Scientist: The target is a 3D domain-containing protein from Verrucomicrobiota: MENEPGAPGKKNALGTNLKYGTVRSAAADWSKYPVGTKFKIKGLPHTYIVDDYGSALVGTNTIDIYHPTLSTMKKWGTRKAEITVIQWGDWERTLNVLKGRTRYNHTRRMYYAAKAKVESGKVAKN

The starting design is an 85-residue minibinder: QELVEKKVLVDVSIIDLSKVPKEPGGSAEYETDVTATVDGKPRKARLFVNLENKNGYTRVSLRVQLVDDNEPDEDLIAPSAWVPN

In silico complex, binder last:
């Protein structure tokens, strides 16, 4: 419900619940990792899905992995990690979601970057 | 380019939640020096903290950069947590 202003709770950018089970939510620049992208982090047993973004991530290759509380995050950090994309997300869905949010600088930047890639045919896909 | 896999631990009790913007949708960033633990040993590091006010929560996002680590800018995996406002 995050995609609808005022929705309470721990929601991703799609307005659905943030995940913290065998599949875990991640935030990224959607012009680099379209929504729904699933990936593995070397050495960790979970599958991560890109279902969120954040202004600090736009323009970077940084991927933010969700934790429900500070205590579950605790003393944890990886400066670099090897990832393997197991399924690329949906570029058309990504553009449709971002198109409705371009009043914000960071989502507008992601929208036009993603749109240019899709129009040029230079997008990662399955 | 080579990915260097490291487990870098930082005590999250030092995070200053008073810096969270009051308005929904607002964000703030700050950085501070910390001592990280790498393989059980202390290392000097720079902690970058992003605080975003959303949905009745604060999303706390962290990046850690070791001071004495001369590695190229590459992909990073950063942790975040959601704390009630």
């Amino acid at each position: 419900m995050e995609n609808e202003p005022g929705a309470p709770g721990k929601k991703n950018a799609l307005g659905t619940n943030l995940k913290y089970g065998t599949v875990r939510s991640a935030a990224a620049d959607w012009s680099k990792y379209p929504v729904g992208t699933k990936f593995k982090i070397k050495g960790l047993p979970h599958t991560y899905i890109v279902d969120d973004y954040g202004s600090a991530l736009v323009g970077t290759n940084t991927i933010d992995i969700y934790h429900p509380t500070l205590s579950t995050m605790k003393k944890w950090g990886t400066r670099k990690a090897e990832i393997t994309v197991i399924q690329w997300g949906d570029w058309e869905r990504t553009l449709n979601v971002l198109k409705g949010r371009t009043r914000y600088n960071h989502t507008r930047r992601m929208y036009y970057a993603a749109k240019a890639k899709v129009e040029s045919g230079k997008v990662a896909k399955n | 380019q080579e990915l260097v896999e490291k487990k870098v631990l930082v005590d999250v009790s030092i995070i200053d939640l008073s810096k969270v913007p009051k308005e929904p949708g607002g964000s703030a960033e700050y950085e501070t020096d910390v001592t990280a633990t790498v393989d059980g040993k202390p290392r000097k590091a720079r902690l970058f903290v992003n605080l975003e006010n959303k949905n009745g929560y604060t999303r706390v996002s962290l990046r850690v950069q070791l001071v004495d680590d001369n590695e190229p800018d590459e992909d990073l995996i950063a942790p975040s947590a959601w704390v009630p406002n």

Where do they meet?

Colleague: The binder's last strand, residues 76 to 83, pairs backbone to backbone with the target strand running from Ile63 to Tyr66. Around it, the target offers nonpolar surface at Leu70, Met73 and Trp76, acidic groups at Asp52 and Asp64, and a loop carrying Arg79 and Lys80. Every structure and binding change here comes from computation, not from experimental observation.

Scientist: What happens if the binder takes asparagine 55 to tyrosine, glutamate 71 to aspartate and proline 79 to tyrosine?

Colleague: That variant is predicted to weaken binding greatly, and the starting design stays. Binder Pro79 rests against the target's Met73, Trp76 and Gly77, while the other two positions only graze the target. A tyrosine may be too bulky at 79, but the variant has no reliable pose, and the substitutions can't be separated.

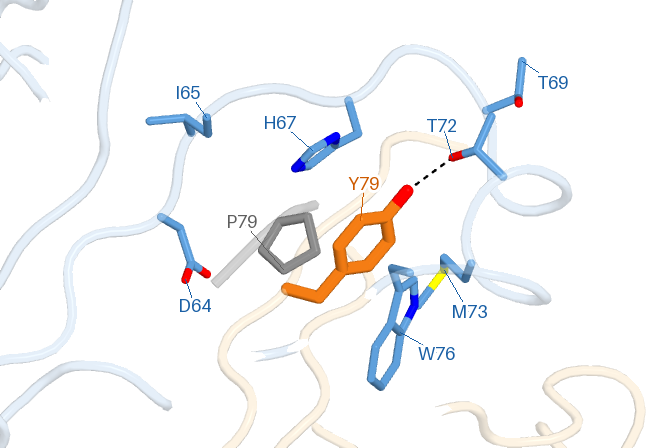
Proline 79 to tyrosine near target Met73 and Trp76, with the old side chain gray, the new one orange and target residues blue. These views use one predicted model apiece and draw its polar contacts as dashes; the text follows the consensus of the predictions, so the two can differ.

Scientist: And valine 4 to leucine?

Colleague: Predicted binding is essentially unchanged, so it isn't kept. The valine brushes the target's Lys80, and the leucine brushes its Ile41, Lys42, Leu44 and Ala81. Neither settles firmly against anything.

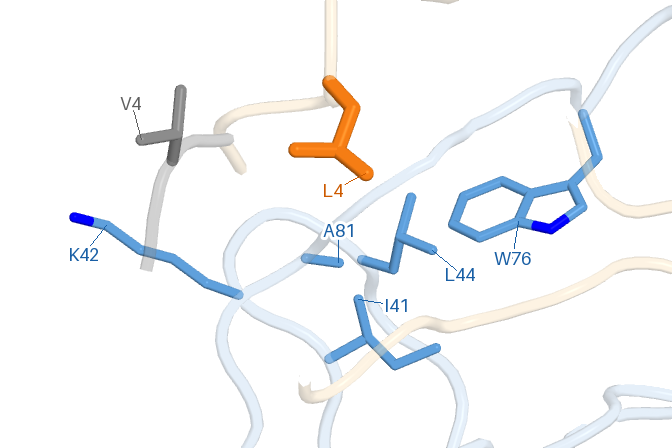
Valine 4 to leucine near target Ile41, Lys42 and Leu44, with the old binder laid onto the new pose.

Scientist: What about glutamate 2 to lysine, leucine 3 to tyrosine and tyrosine 57 to lysine?

Colleague: Together they are predicted to weaken binding severely, leaving no trustworthy pose. Binder Glu2 has no steady partner, but Leu3 lies against the target's Ala81 and Glu82, and Tyr57 against its Gly9 and Lys10. Swapping that ring for a positive charge beside a target lysine could be costly, though the cause isn't isolated.

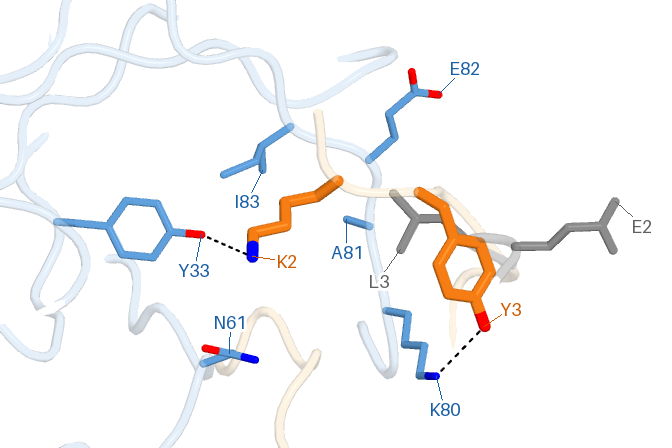
Leucine 3 to tyrosine and glutamate 2 to lysine, with target Lys80, Ala81 and Glu82.

Scientist: How does alanine 78 to isoleucine fare?

Colleague: It is predicted to strengthen binding, and becomes the current lead. The alanine pairs with the target's Ile63 and Ile65 through its backbone. Isoleucine keeps that pairing and adds side-chain contact with the target's Thr62 and Asp64. Branched residues like isoleucine suit strands, and this one probably covers surface that a methyl group can't reach.

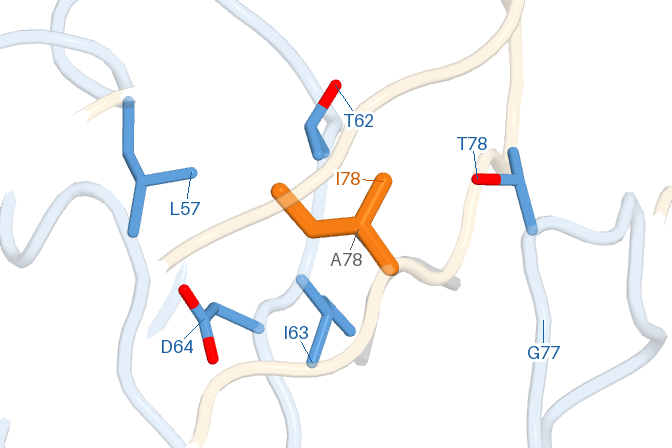
Alanine 78 to isoleucine beside target Thr62, Ile63 and Asp64.

Scientist: What does alanine 81 to isoleucine do on that background?

Colleague: This substitution is predicted to weaken binding. The alanine nestles among the target's His67, Thr69, Leu70 and Met73. Isoleucine trades His67 for Pro68, and binder Arg59 loses its salt bridge to target Asp64. I infer that the space is tight and the larger side chain shifts the binder.

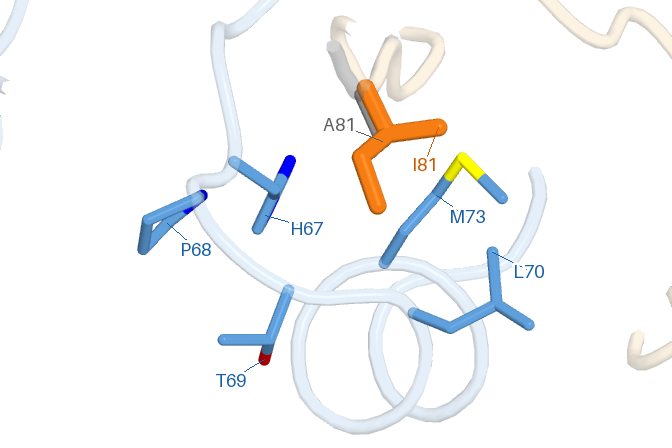
Alanine 81 to isoleucine among target His67, Pro68, Thr69, Leu70 and Met73.

Scientist: And lysine 54 to arginine?

Colleague: The prediction is stronger binding, so Arg54 joins Ile78 in the current lead. The lysine's initial salt bridge with target Asp52 no longer holds steadily once Ile78 is present. Arginine makes that bridge and also hydrogen-bonds to the backbone of target Tyr53. Its broad guanidinium group can serve several acceptors at once, which probably explains the gain.

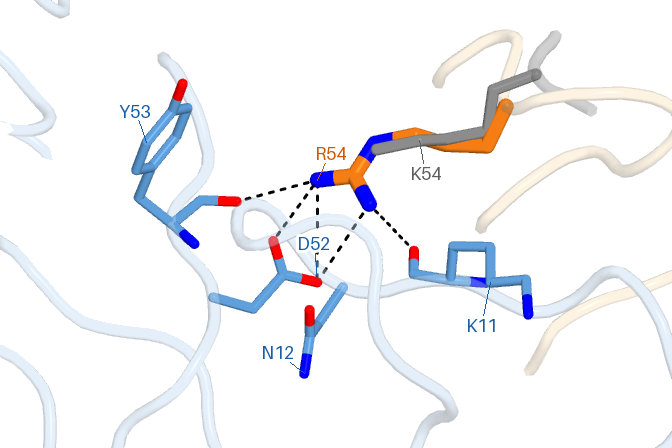
Lysine 54 to arginine near target Asp52 and Tyr53.

Scientist: Suppose we combine glutamate 52 to glutamine, arginine 63 to proline and aspartate 75 to glutamine.

Colleague: Binding is predicted to weaken sharply. Binder positions 52 and 63 make little contact before or after, and Gln75 actually gains contacts with the target's Asn61, Ala81 and Ile83. However, binder Arg54 loses its bond to target Tyr53. Proline lacks a backbone amide hydrogen and may distort the binder strand at 63, but that is only a suspicion.

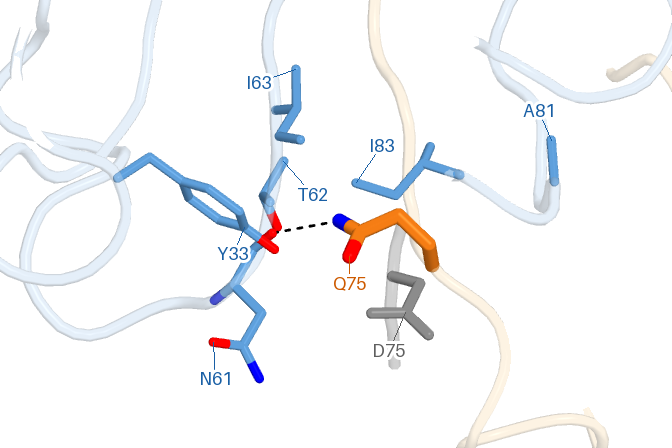
Aspartate 75 to glutamine near target Asn61, Ala81 and Ile83.

Scientist: What about serine 80 to leucine?

Colleague: A large weakening is predicted, with no dependable pose. Binder Ser80 hydrogen-bonds to the target's Asp64, and its backbone pairs with the target's Ile65 and His67. Leucine has no hydroxyl and needs more room, so it probably disrupts this closely fitted polar stretch.

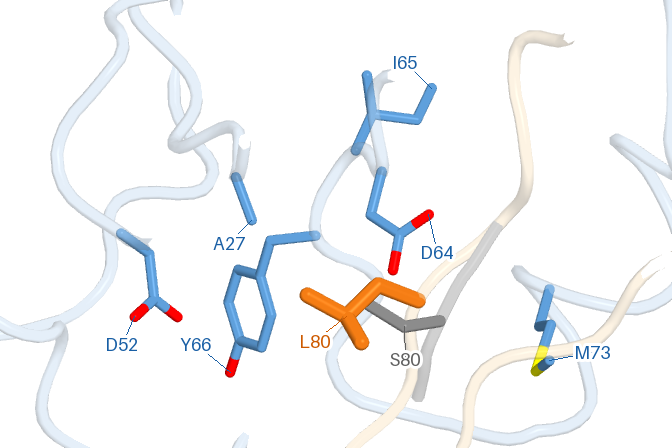
Serine 80 to leucine near target Asp64, Ile65 and Tyr66.

Scientist: And next door, proline 79 to alanine?

Colleague: That is predicted to weaken binding. Alanine still meets the target's Met73 and Trp76 but loses Gly77, and binder Ser80 gives up a hydrogen bond to target His67. The proline ring may fit better in this setting, although these small changes don't settle why.

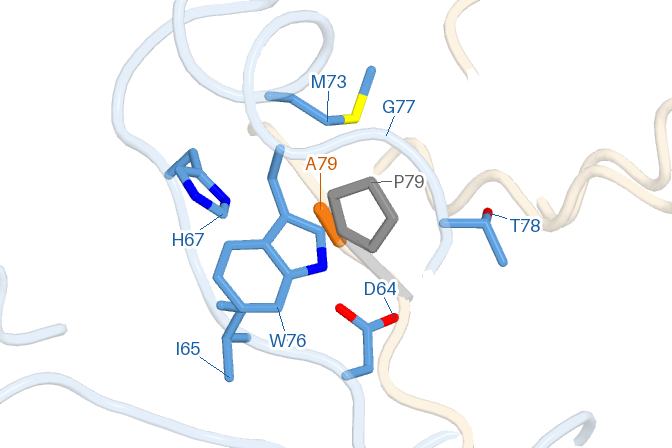
Proline 79 to alanine beside target Met73, Trp76 and Gly77.

Scientist: How about tryptophan 82 to tyrosine?

Colleague: It makes no appreciable difference to predicted binding, and the tryptophan stays. Both rings lie against the target's Lys10, Leu18 and Tyr66. Tyrosine adds a hydrogen bond to target Asp52, while binder Ser61 and Ser80 lose bonds to target Asp64, so gains and losses may cancel.

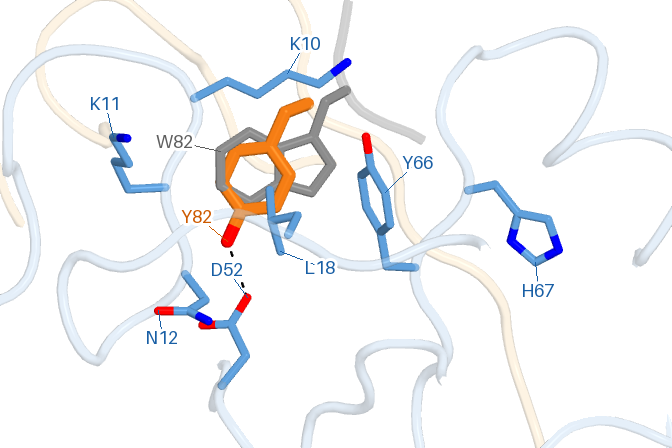
Tryptophan 82 to tyrosine among target Lys10, Leu18, Asp52 and Tyr66.

Scientist: And serine 61 to proline?

Colleague: Predicted binding stays about level, so the current lead stands. The serine's hydrogen bond to target Asp64 disappears, and proline only skims the target's Asp64 and Met73. That bond seems dispensable, or is offset by new contacts, such as binder Val12 with target Met73.

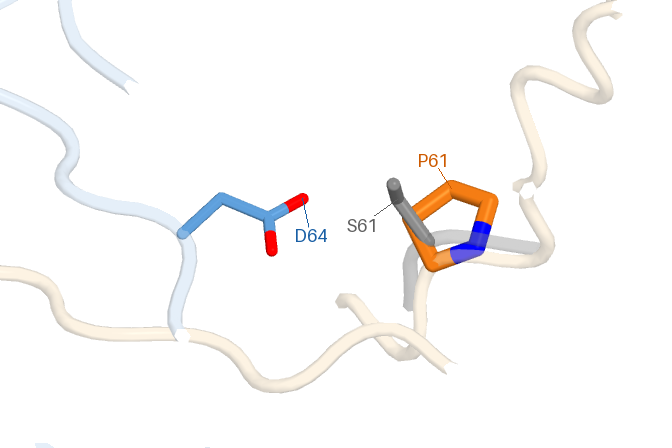
Serine 61 to proline beside target Asp64.

Scientist: What comes of leucine 3 to serine, lysine 7 to aspartate and tryptophan 82 to serine?

Colleague: The combination is predicted to weaken binding. Binder position 3 now has no steady contact either way. Asp7 replaces a like-charge encounter with target Arg79 by a salt bridge, which ought to help. But Ser82 can't cover the target's Lys10, Leu18 and Tyr66 as either aromatic residue does. The missing ring is a plausible cause, though it isn't examined alone.

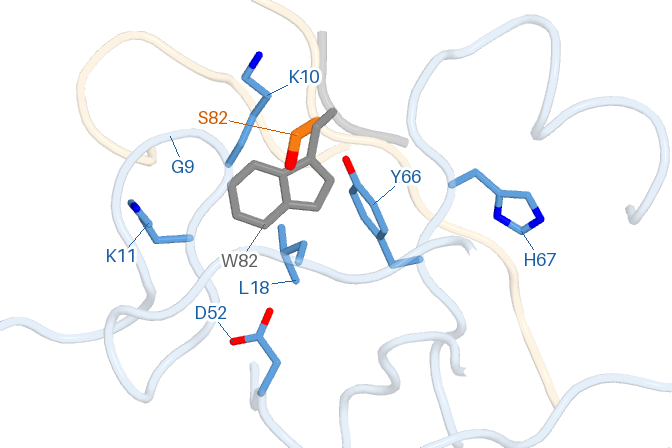
Tryptophan 82 to serine near target Lys10, Leu18 and Tyr66.

Scientist: What about arginine 63 to valine?

Colleague: Weaker binding is predicted. Both residues make only glancing contact with target Thr78, and binder Leu76 loses its contact with that threonine. The contacts don't really explain this result.

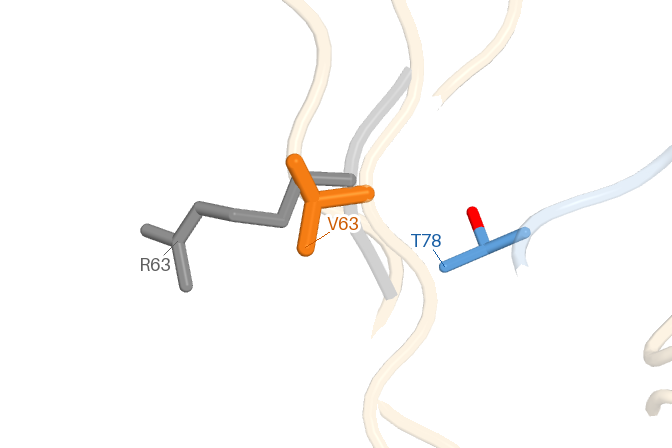
Arginine 63 to valine beside target Thr78.

Scientist: And isoleucine 15 to glutamate, aspartate 73 to leucine and isoleucine 77 to threonine?

Colleague: These are predicted to weaken binding drastically, and no convincing pose emerges. Binder Ile15 and Asp73 hardly reach the target, whereas Ile77 tucks against its Ile41, Ile65 and Trp76. A smaller, polar threonine should suit that oily patch poorly, though the other substitutions may share the blame.

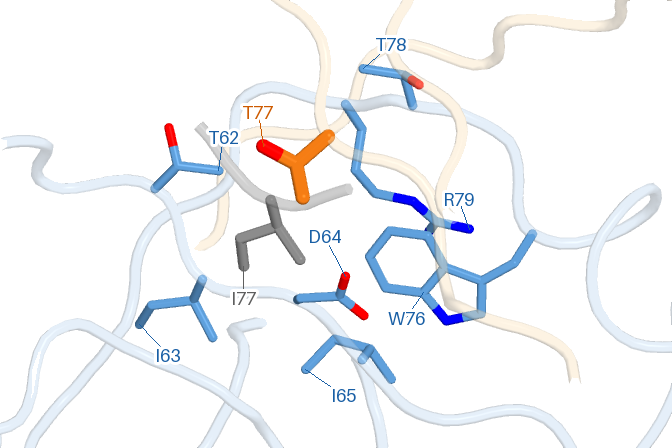
Isoleucine 77 to threonine near target Ile65 and Trp76, with the variant laid onto the earlier design's pose.

Scientist: How do arginine 54 to histidine, glutamate 74 to leucine and isoleucine 78 to glutamine do together?

Colleague: They are predicted to weaken binding. The shorter, mostly neutral histidine loses the arginine's links to target Asp52 and Tyr53. Binder position 74 remains marginal, and Gln78 keeps the isoleucine's contacts while adding a hydrogen bond to target Asp64. That points toward position 54 without proving it.

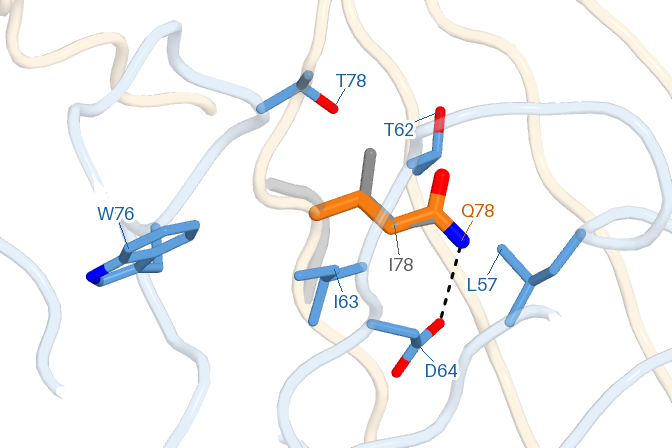
Isoleucine 78 to glutamine beside target Thr62, Ile63 and Asp64.

Scientist: What about glutamate 5 to aspartate, valine 8 to isoleucine and aspartate 73 to serine?

Colleague: Binding is predicted to hold roughly steady, and none is carried forward. Binder positions 5 and 73 stay on the fringe. Position 8 holds target Thr78 through its backbone, which isoleucine does as readily as valine.

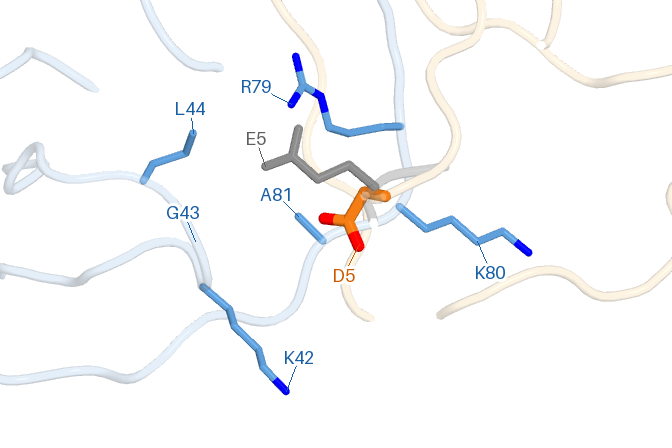
Glutamate 5 to aspartate near target Lys42, Arg79 and Lys80.

Scientist: And asparagine 50 to aspartate, aspartate 75 to leucine and proline 79 to glycine?

Colleague: This variant is predicted to strengthen binding, and all three enter the current lead. Binder Asp50 sits more firmly against target Ala56. Where Asp75 only skirts the target, Leu75 lies against its Asn61, Ile63 and Ile83 and pairs with the backbone of its Ala81. Gly79 gives up the proline's close packing, and binder Asp69 gains a salt bridge to target Lys80. A leucine meeting those isoleucines is an appealing explanation, but no substitution can be credited alone.

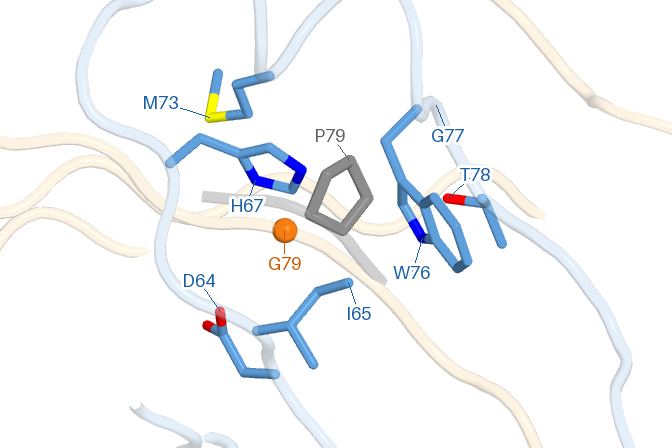
Proline 79 to glycine near target Met73, Trp76 and Gly77.

Scientist: From there, what about lysine 7 to tyrosine, glycine 25 to valine and leucine 75 to tryptophan?

Colleague: The predictions show a steep weakening of binding. Binder Tyr7 still lies against target Arg79, and position 25 has no steady target contact. Trp75 keeps the backbone pairing but loses the leucine's packing against target Asn61, Ile63 and Ile83. The ring may be too large, or replacing Gly25 may strain the binder's fold.

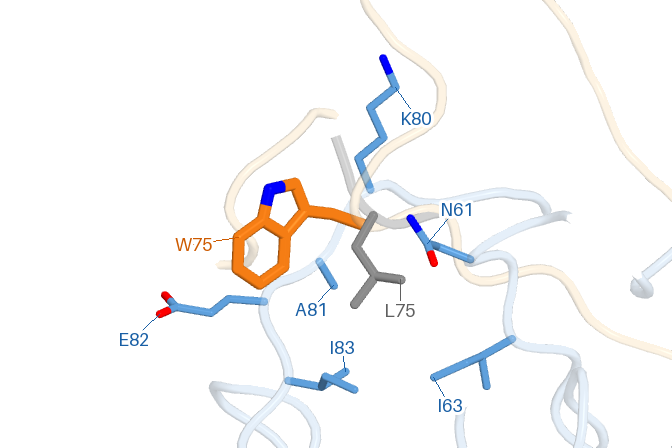
Leucine 75 to tryptophan near target Asn61, Ile63 and Ile83.

Scientist: And leucine 9 to glutamate?

Colleague: It is predicted to weaken binding, so the leucine stays. Leucine lightly touches the target from Lys74 to Gly77, while glutamate only grazes Lys74 and forms no salt bridge. Loose nonpolar cover may matter here, but such faint contacts explain little.

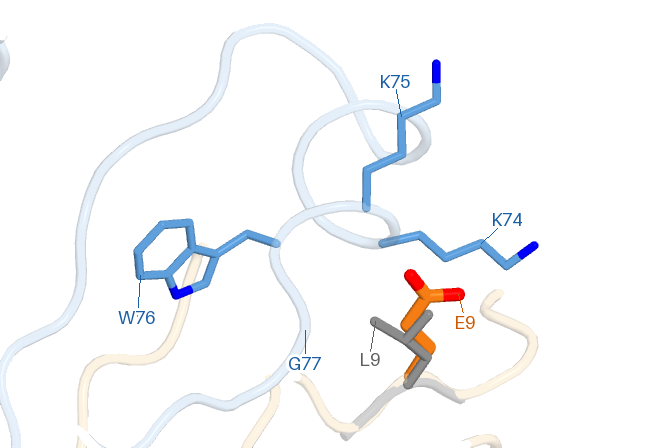
Leucine 9 to glutamate near target Lys74, Lys75, Trp76 and Gly77.

Scientist: Which design comes out best overall?

Colleague: The one carrying Asp50, Arg54, Leu75, Ile78 and Gly79. Its interface is modelled with confidence, and it is predicted to bind far more strongly than the starting design.

Its sequence is: QELVEKKVLVDVSIIDLSKVPKEPGGSAEYETDVTATVDGKPRKARLFVDLENRNGYTRVSLRVQLVDDNEPDELLIIGSAWVPN

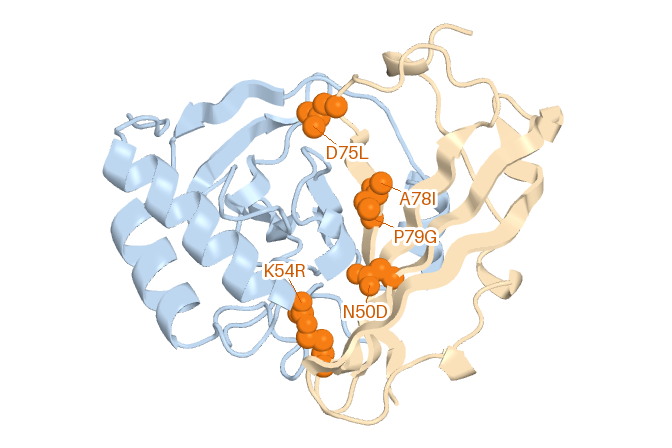
The whole final complex, target pale blue and binder pale orange, with side chains that differ from the start as orange spheres.

Scientist: So what does this target want from a binder?

Colleague: The predictions favor a strand paired with the target's Ile63 to His67, with side chains sized to their surroundings. Single substitutions support isoleucine at binder position 78, a small polar serine at 80, a compact alanine at 81, either tryptophan or tyrosine at 82, and arginine at 54 reaching target Asp52 and Tyr53.

Less directly, they favor nonpolar Leu75 and Ile77 against the target's isoleucines, and Tyr57 against its Gly9 and Lys10. Position 79 is unresolved: alanine does worse than proline, and glycine appears only alongside other substitutions.

They disfavor bulk at binder positions 80 and 81, glutamate at 9 and valine at 63, and more tentatively, large rings at 75 or 79 and loss of the ring at 82. An extra hydrogen bond or salt bridge doesn't guarantee stronger predicted binding when packing or other bonds are lost with it.